# Antibody design against a polymerase beta nucleotidyltransferase domain

The target is a polymerase beta nucleotidyltransferase domain-containing protein from Gammaproteobacteria, possibly just one domain of it: MDCGLNERVIRQIQQVMAENPEIGKAILYGSRAKGNYRNGSDIDLTLIADNEASLILDSIYQLDEQLDALFLPYSFDLSILSEIDNSNLVQHIQRVGVVFYQKISKNSVEIS

The starting antibody Fv: VH: EVQLQQSGPELVKPGASVKMSCKASGYTFTKFGMHWVKQKPGQGLEWIGYIYPKNDKTKYNEKFKGKATLTSDKSSSTAYMELSSLTSEDSAVYYCARSGSSYYWGQGTLVTVSA VL: DIVMTQSPATLSVTPGDRVSLSCRASQSVKNKLHWYRQKSHESPRLLIKYASTLESGIPSRFSGSGSGSDFTLSINSVEPEDVGVYYCQNKRRGVLTFGSGTKLEIK

Predicted starting complex, target first:
């Protein structure tokens, strides 16, 4: 992923998301997904609930607090994809969005 | 549900140190960070610092570096703050506050520094 | 550093009044602005989080609005128990910044 963040930062953010089992997927959008970011550009992420889980505003606020505790020099703009009313924004995310985080199901039965 | 129970009031002499506690219950202690906040009588709220109990990572207000030391004990779900080299300027109520989607505050610990 | 400026410093009102408290940040904090009330001899109590989300258990007469650098806490019908000091607060990269407070009094 080439979004203007080094790999260590990406892994730190992904690890925080993994600590929140209700999050199934996070989609990066905006300038960092398009490649026209600046050094101070926000990290724009929209969340998709894990199977049968529920995301509510408190889920976003908890994630925001945890990401802030990484003390990174970035600001986060967090949303829940299913709660976005603006169809143009949803279409933008569909066009330029990049999967930033995908939960690996711990309850999956896998033939290794 | 979520409760933060702070240690009782302290009356101490200038130059001494004091260590106060904030015992957490009703949630997973290592999942949330803990802030410490100072309030002098009749004055506003001043942030001291933060500790994340999962890994003991800390961040301090520059004003309180060398004054405050934040620690935690996962086995007792307790956060601690030690204030050193006390002066009358350290006389205040000190709060712990848990971060998260909502903030929960302890009842405060009154520290009085008196000759 | 972010500076949070609250106005007015003191507001004297009559029960039933509609009031608005202002908080201005020295730079954009987006929606990461929270409101507390502190009653005499008590710890602060969260009222509004992320500019406009009412905290659970807080009466619906409280509301918040604004984004970026200008924020307002509104009480649509002040009650006697609303006496106290109201603080706005931002958190950025682990650092909490509080406004100087607005004292709400009953005439």
């Amino acid at each position: 992923m080439d979004c203007g963040l080094n790999e260590r930062v990406i892994r730190q953010i992904q690890q925080v998301m993994a600590e929140n089992p209700e999050i199934g997927k996070a989609i990066l959008y905006g300038s960092r997904a398009k490649g026209n970011y600046r050094n101070g550009s926000d990290i724009d992420l929209t969340l998709i609930a894990d199977n049968e889980a529920s995301l509510i505003l408190d889920s976003i606020y908890q994630l925001d607090e945890q990401l802030d505790a990484l003390f990174l020099p970035y600001s986060f703009d967090l949303s829940i994809l299913s709660e976005i009313d603006n169809s143009n924004l949803v279409q933008h995310i569909q066009r330029v969005g990049v999967v930033f985080y995908q939960k690996i199901s711990k309850n999956s039965v896998e033939i290794s | 549900e979520v409760q933060l129970q702070q240690s009782g009031p302290e009356l101490v002499k200038p130059g001494a140190s004091v260590k106060m506690s904030c015992k957490a219950s009703g949630y997973t202690f290592t999942k949330f960070g803990m802030h410490w906040v100072k309030q002098k009588p009749g004055q506003g709220l001043e942030w001291i610092g933060y500790i994340y109990p999962k890994n003991d990572k800390t961040k301090y207000n520059e004003k309180f570096k060398g004054k405050a030391t934040l620690t935690s004990d996962k086995s007792s779900s307790t956060a601690y703050m030690e204030l050193s080299s006390l002066t009358s300027e350290d006389s205040a109520v000190y709060y712990c506050a848990r971060s998260g989607s909502s903030y929960y505050w302890g009842q405060g610990t009154l520290v009085t520094v008196s000759a | 550093d972010i500076v949070m400026t609250q106005s007015p410093a003191t507001l004297s009102v009559t029960p039933g009044d509609r009031v608005s408290l202002s908080c201005r940040a020295s730079q954009s904090v987006k929606n990461k602005l929270h409101w507390y009330r502190q009653k005499s001899h008590e710890s602060p109590r969260l009222l509004i989080k992320y500019a406009s989300t009412l905290e659970s258990g807080i009466p619906s007469r409280f509301s918040g609005s604004g984004s970026g650098s200008d924020f307002t806490l509104s009480i649509n019908s002040v009650e006697p128990e609303d006496v106290g000091v109201y603080y706005c607060q931002n958190k950025r990269r682990g650092v909490l910044t509080f406004g100087s407070g607005t004292k709400l009094e009953i005439k």

The site is an acidic helix carrying Asp58, Tyr61, Gln62, Asp64, Glu65, Asp68 and Ala69, followed by a loop (Phe71 to Tyr74) and a strand (Ser75 to Asp77). Glu19 and Asp42 lie nearby. All structures and shifts in binding here are computed, and no measurement has confirmed them.

Antibody residues are marked HC (heavy chain) or LC (light chain) and numbered sequentially along each chain; unmarked residues are the target's. Each design modifies the incumbent, the best so far, and replaces it only by outperforming it.

## Design 1

What follows from changing HC serine 99 to glutamate (CDR-H3) and LC lysine 91 to aspartate (CDR-L3)?

Prediction: The design binds far more weakly in silico. LC Lys91 forms salt bridges with Glu65 and Asp68, and HC Ser99 grazes Glu65; after the changes, no reliable pose emerges. Two new acids probably repel this acidic helix, though their effects cannot be separated.

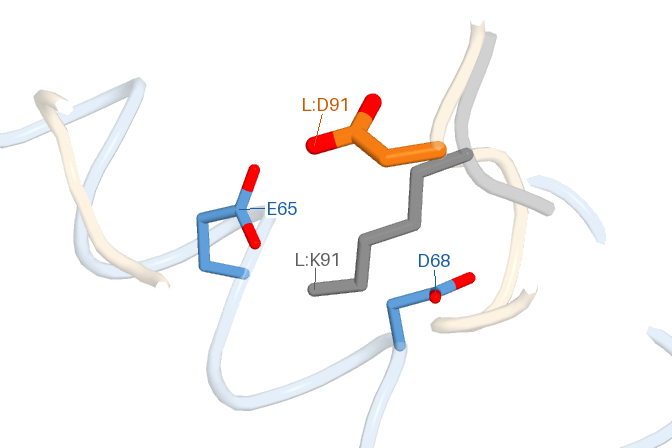
LC lysine 91 to aspartate, overlaid on the earlier pose by Glu65 and Asp68, with the old side chain gray, the new orange and the target blue. These views use one predicted model apiece and draw its polar contacts as dashes; some don't hold up in repeat predictions, and the text doesn't count them.

## Design 2

How do HC glycine 100 to lysine (CDR-H3) and LC lysine 49 to arginine (framework) fare together?

Prediction: The pair is inferior by the score. LC Arg49 preserves the contacts with Asp58 and Tyr61. HC Lys100 reaches Glu65 and the Tyr61 backbone, where glycine makes little contact, but HC Tyr103 loses its hydrogen bond to Glu65. Crowding is one possible cause.

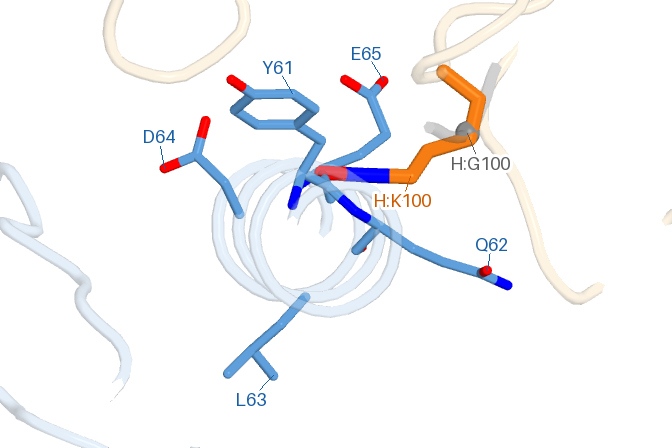
HC glycine 100 to lysine, beside the stretch from Tyr61 to Glu65.

## Design 3

What does HC tyrosine 52 to valine do in CDR-H2?

Prediction: This is a better predicted binder and becomes the incumbent. Tyrosine has no lasting target contact, whereas valine rests against Phe71. A compact hydrophobic group seems to fit this ring better. Elsewhere, LC Arg93 gains Tyr74 and LC Lys91 loses its Asp68 salt bridge.

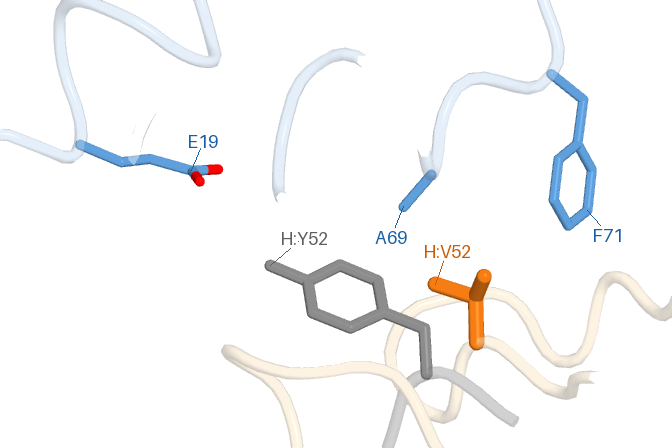
HC tyrosine 52 to valine, with Glu19, Ala69 and Phe71.

## Design 4

How does LC arginine 93 to histidine, in CDR-L3, compare?

Prediction: Modelled binding is about level, so the incumbent stays. Histidine retains the packing on Pro73 and Tyr74 and the main-chain bond to Asp68, while a hydrogen bond moves from the backbone of Pro73 to that of Leu72. Arginine's charge appears dispensable here.

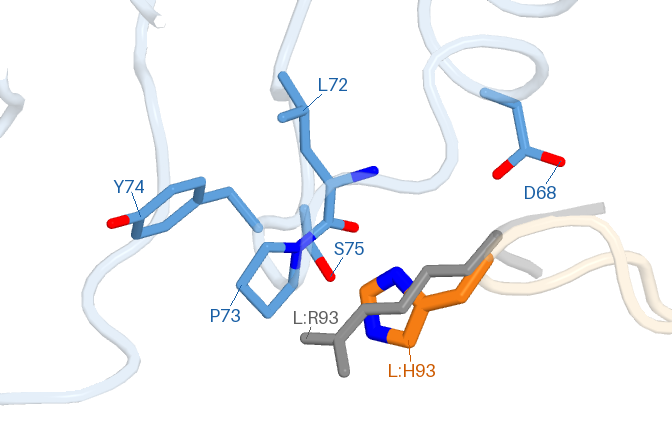
LC arginine 93 to histidine, near Asp68 and Leu72 to Ser75.

## Design 5

What happens with HC phenylalanine 32 to tryptophan (CDR-H1) and LC glycine 94 to asparagine (CDR-L3)?

Prediction: The design roughly ties by the score and is not kept. Tryptophan extends the packing from Gln62 to Glu65 and Gln66, and asparagine, like glycine, hydrogen-bonds with Asp68. HC Ser101 loses its backbone bond to Gln62, perhaps offsetting the wider contact.

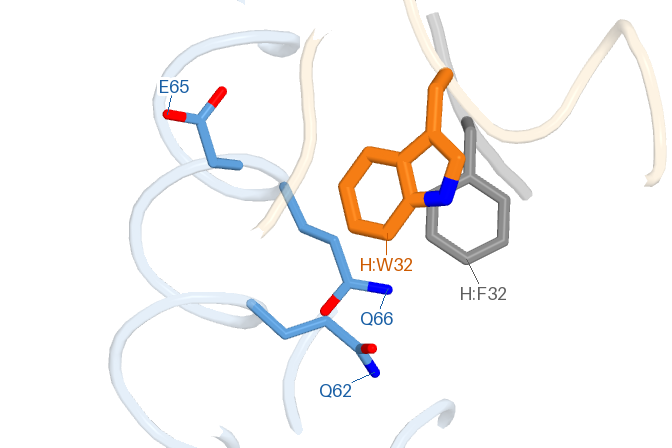
HC phenylalanine 32 to tryptophan, with Gln62, Glu65 and Gln66.

## Design 6

What is the effect of LC tyrosine 50 to isoleucine in CDR-L2?

Prediction: The antibody is expected to bind more weakly. Tyrosine lies against Tyr61 and Asp64 and hydrogen-bonds to the latter; isoleucine only brushes Tyr61. The pose shifts and HC Ser101 leaves Gln62, suggesting that the broad ring helps seat the antibody.

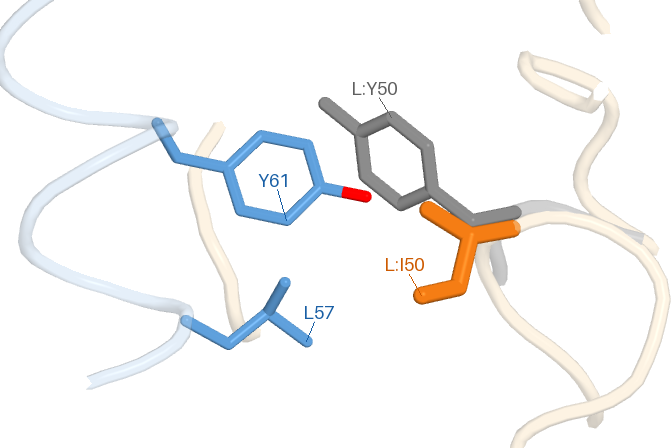
LC tyrosine 50 to isoleucine near Leu57 and Tyr61, with the old binder overlaid on the new pose.

## Design 7

How does HC glycine 100 to arginine fare in CDR-H3?

Prediction: It underperforms by a wide margin in silico. Arginine adds a hydrogen bond to Gln62, but HC Ser101 loses its hold on that residue and HC Tyr103 stops packing on Glu65. As with lysine, a long side chain seems to disturb its neighbors, despite the complementary charge.

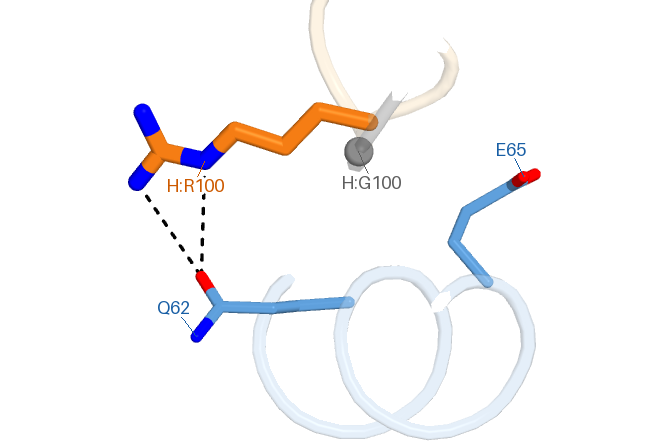
HC glycine 100 to arginine, with Gln62 and Glu65.

## Design 8

What comes of HC tyrosine 50 to histidine in CDR-H2?

Prediction: The design is predicted to bind more tightly and is the new incumbent. Both rings pack against Ala69 and Phe71, and LC Arg93 loses a bond to the Pro73 backbone. The contacts do not explain the gain.

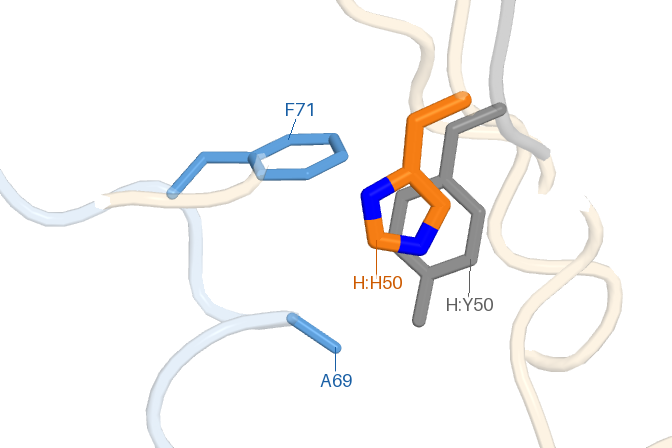
HC tyrosine 50 to histidine, with Ala69 and Phe71.

## Design 9

How does LC tyrosine 50 to tryptophan compare in CDR-L2?

Prediction: Computed binding is essentially unchanged, and tyrosine stays. Tryptophan gives up the hydrogen bond to Asp64 but still covers Tyr61 and Asp64. Set beside isoleucine, this suggests that a large aromatic face matters more than the hydroxyl.

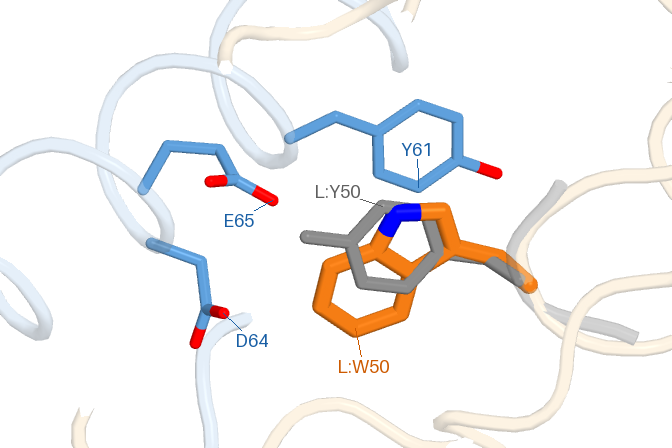
LC tyrosine 50 to tryptophan, with Tyr61, Asp64 and Glu65.

## Design 10

What does HC lysine 59 to tyrosine do in CDR-H2?

Prediction: The result is a poorer predicted binder. Either side chain leans on Phe71, so the contacts offer no explanation. Losing a positive charge near an acidic target might contribute.

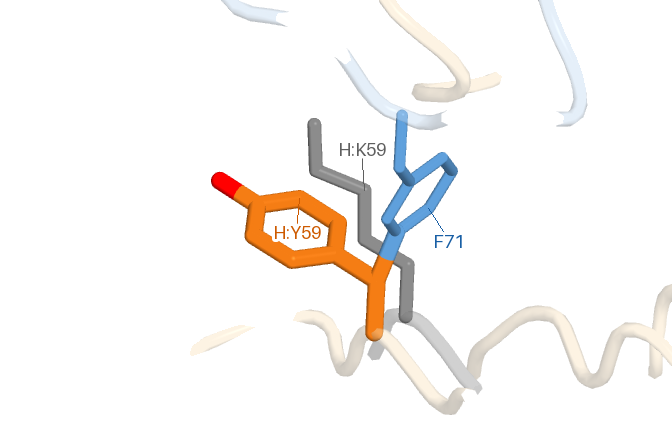
HC lysine 59 to tyrosine, beside Phe71.

## Design 11

What results from HC phenylalanine 32 to leucine (CDR-H1) with LC tyrosine 50 to histidine (CDR-L2)?

Prediction: This design underperforms in silico. Leucine hardly reaches Gln62, on which phenylalanine packs. The smaller histidine ring keeps Tyr61 but loses Asp64 altogether. Either loss could be responsible.

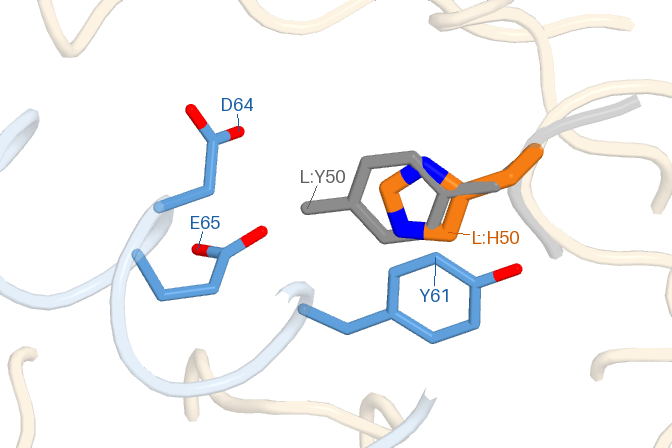
LC tyrosine 50 to histidine, with Tyr61, Asp64 and Glu65.

## Design 12

How do LC tyrosine 50 to leucine (CDR-L2) and LC arginine 93 to asparagine (CDR-L3) fare?

Prediction: They are far inferior by the score. Leucine touches Leu57 and Tyr61 but abandons Asp64. Asparagine keeps arginine's hydrogen bond to Ser75 while losing Asp68, Pro73 and Tyr74. HC Ser101 also leaves Gln62. Both replacements probably cover too little of their original patches.

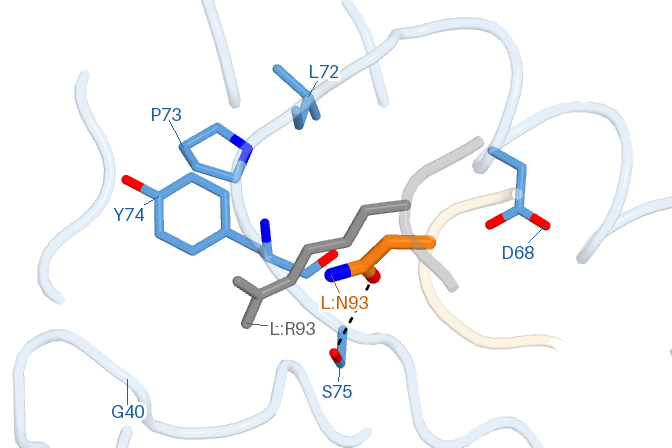
LC arginine 93 to asparagine, near Gly40, Asp68 and Leu72 to Ser75.

## Design 13

What follows from HC histidine 50 to leucine in CDR-H2?

Prediction: Binding is modelled as weaker. Leucine retains Phe71 but loses Ala69, as does the nearby HC Val52. A flat ring may suit this spot better than a branched chain.

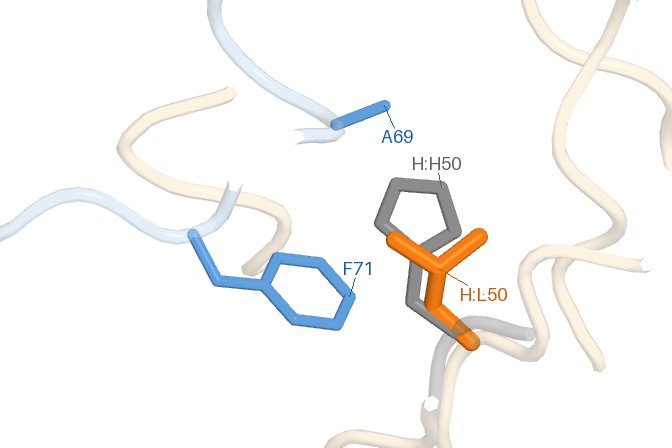
HC histidine 50 to leucine, with Ala69 and Phe71.

## Design 14

What is the effect of LC threonine 53 to asparagine in CDR-L2?

Prediction: The design is inferior by the score. Both residues pack against Tyr61 and hydrogen-bond to it, leaving the decline unexplained. Threonine's branched shape may simply fit more closely.

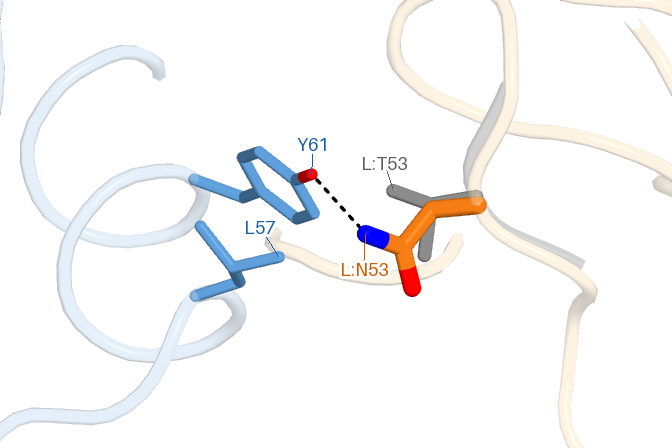
LC threonine 53 to asparagine, with Leu57 and Tyr61.

## Design 15

What happens with LC lysine 32 to leucine (CDR-L1) and LC glycine 94 to histidine (CDR-L3)?

Prediction: This is a much poorer predicted binder. Leucine can make neither lysine's salt bridge to Asp64 nor its hydrogen bond to the Phe76 backbone. Histidine adds contacts with Asp68 and Phe71, but HC Lys59 loses Phe71 and HC Tyr103 its bond to Glu65. The missing charge and the added bulk could both matter.

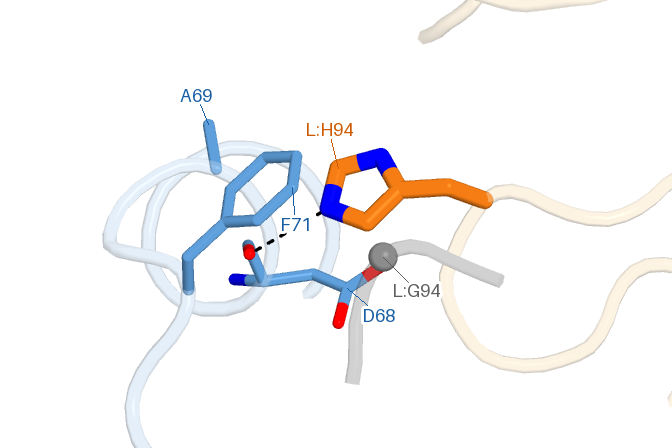
LC glycine 94 to histidine, with Asp68, Ala69 and Phe71.

## Design 16

What comes of HC phenylalanine 32 to asparagine (CDR-H1) and LC glycine 94 to alanine (CDR-L3)?

Prediction: The pair outperforms the incumbent in silico and replaces it. Asparagine exchanges packing on Gln62 for a hydrogen bond, a natural match between amides. Alanine trades glycine's backbone bond to Asp68 for packing on Asp68 and Phe71. LC Lys91 also gains a salt bridge to Asp64. Neither change can be credited alone.

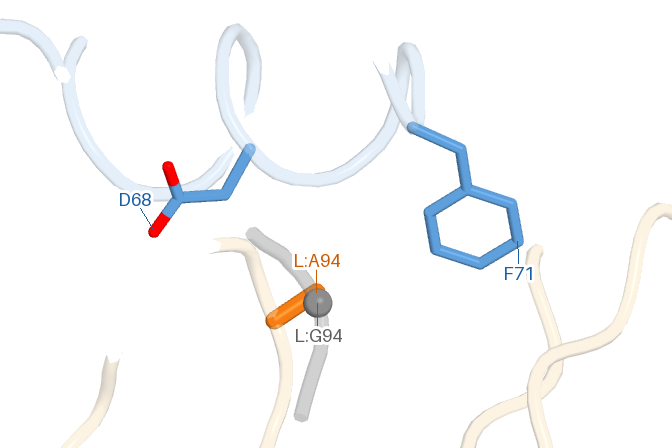
LC glycine 94 to alanine, with Asp68 and Phe71.

## Design 17

How do HC tyrosine 103 to asparagine (CDR-H3) and LC threonine 53 to lysine (CDR-L2) compare?

Prediction: The design is expected to bind far more weakly. The shorter asparagine loses tyrosine's packing and hydrogen bond with Glu65. Lysine still touches Tyr61 but no longer hydrogen-bonds to it. HC Asn32 and HC Ser101 also lose their bonds to Gln62, suggesting a looser grip along the helix.

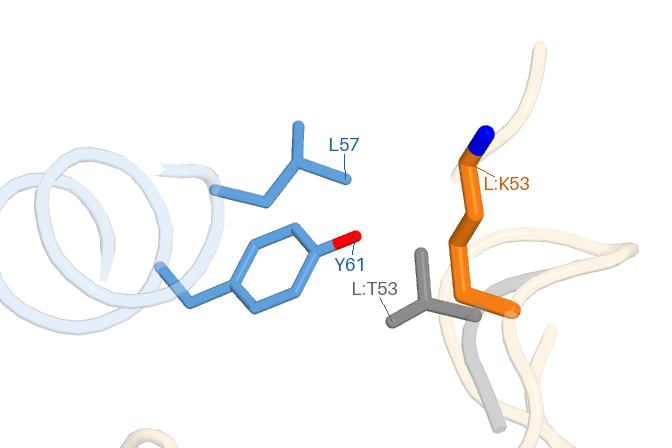
LC threonine 53 to lysine, with Leu57 and Tyr61.

## The resulting antibody

Design 16 is the best overall and a far better predicted binder than the start, with a confidently modelled interface. It carries HC phenylalanine 32 to asparagine, HC tyrosine 50 to histidine, HC tyrosine 52 to valine and LC glycine 94 to alanine.

Its sequence: VH: EVQLQQSGPELVKPGASVKMSCKASGYTFTKNGMHWVKQKPGQGLEWIGHIVPKNDKTKYNEKFKGKATLTSDKSSSTAYMELSSLTSEDSAVYYCARSGSSYYWGQGTLVTVSA VL: DIVMTQSPATLSVTPGDRVSLSCRASQSVKNKLHWYRQKSHESPRLLIKYASTLESGIPSRFSGSGSGSDFTLSINSVEPEDVGVYYCQNKRRAVLTFGSGTKLEIK

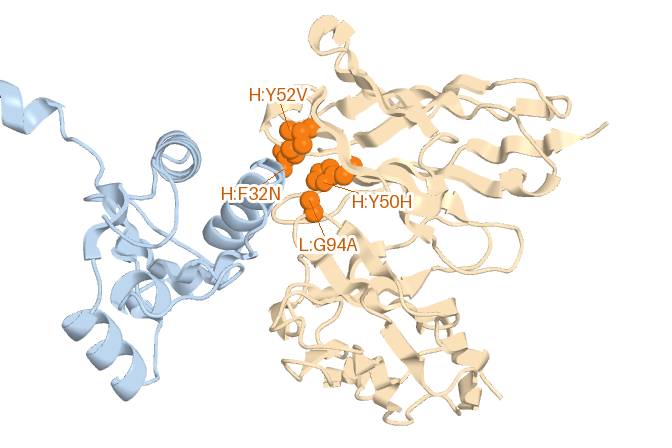
The final complex, with the target pale blue, the antibody pale orange and side chains that differ from the start as orange spheres.

## What this target wants

The predictions favor keeping the lysines that meet the target's acids: LC Lys91 at Asp64, Glu65 and Asp68, LC Lys32 at Asp64, and LC Lys49 at Asp58. The untested LC Lys30 and HC Lys54 add salt bridges at the edges.

Along the helix, they favor a large aromatic at LC 50, threonine at LC 53 and tyrosine at HC 103, with HC Asn32 and HC Ser101 holding Gln62. Around Phe71, they favor compact residues (HC His50, HC Val52, LC Ala94) alongside HC Lys59. LC 93 accepts arginine or histidine against Pro73 and Tyr74.

They disfavor acids facing Glu65 and Asp68, long side chains at HC 100, and aliphatic replacements for the rings at HC 50 and LC 50, though some of this evidence comes from paired changes. A new contact seems of little use if it dislodges the neighbors holding Gln62 and Glu65.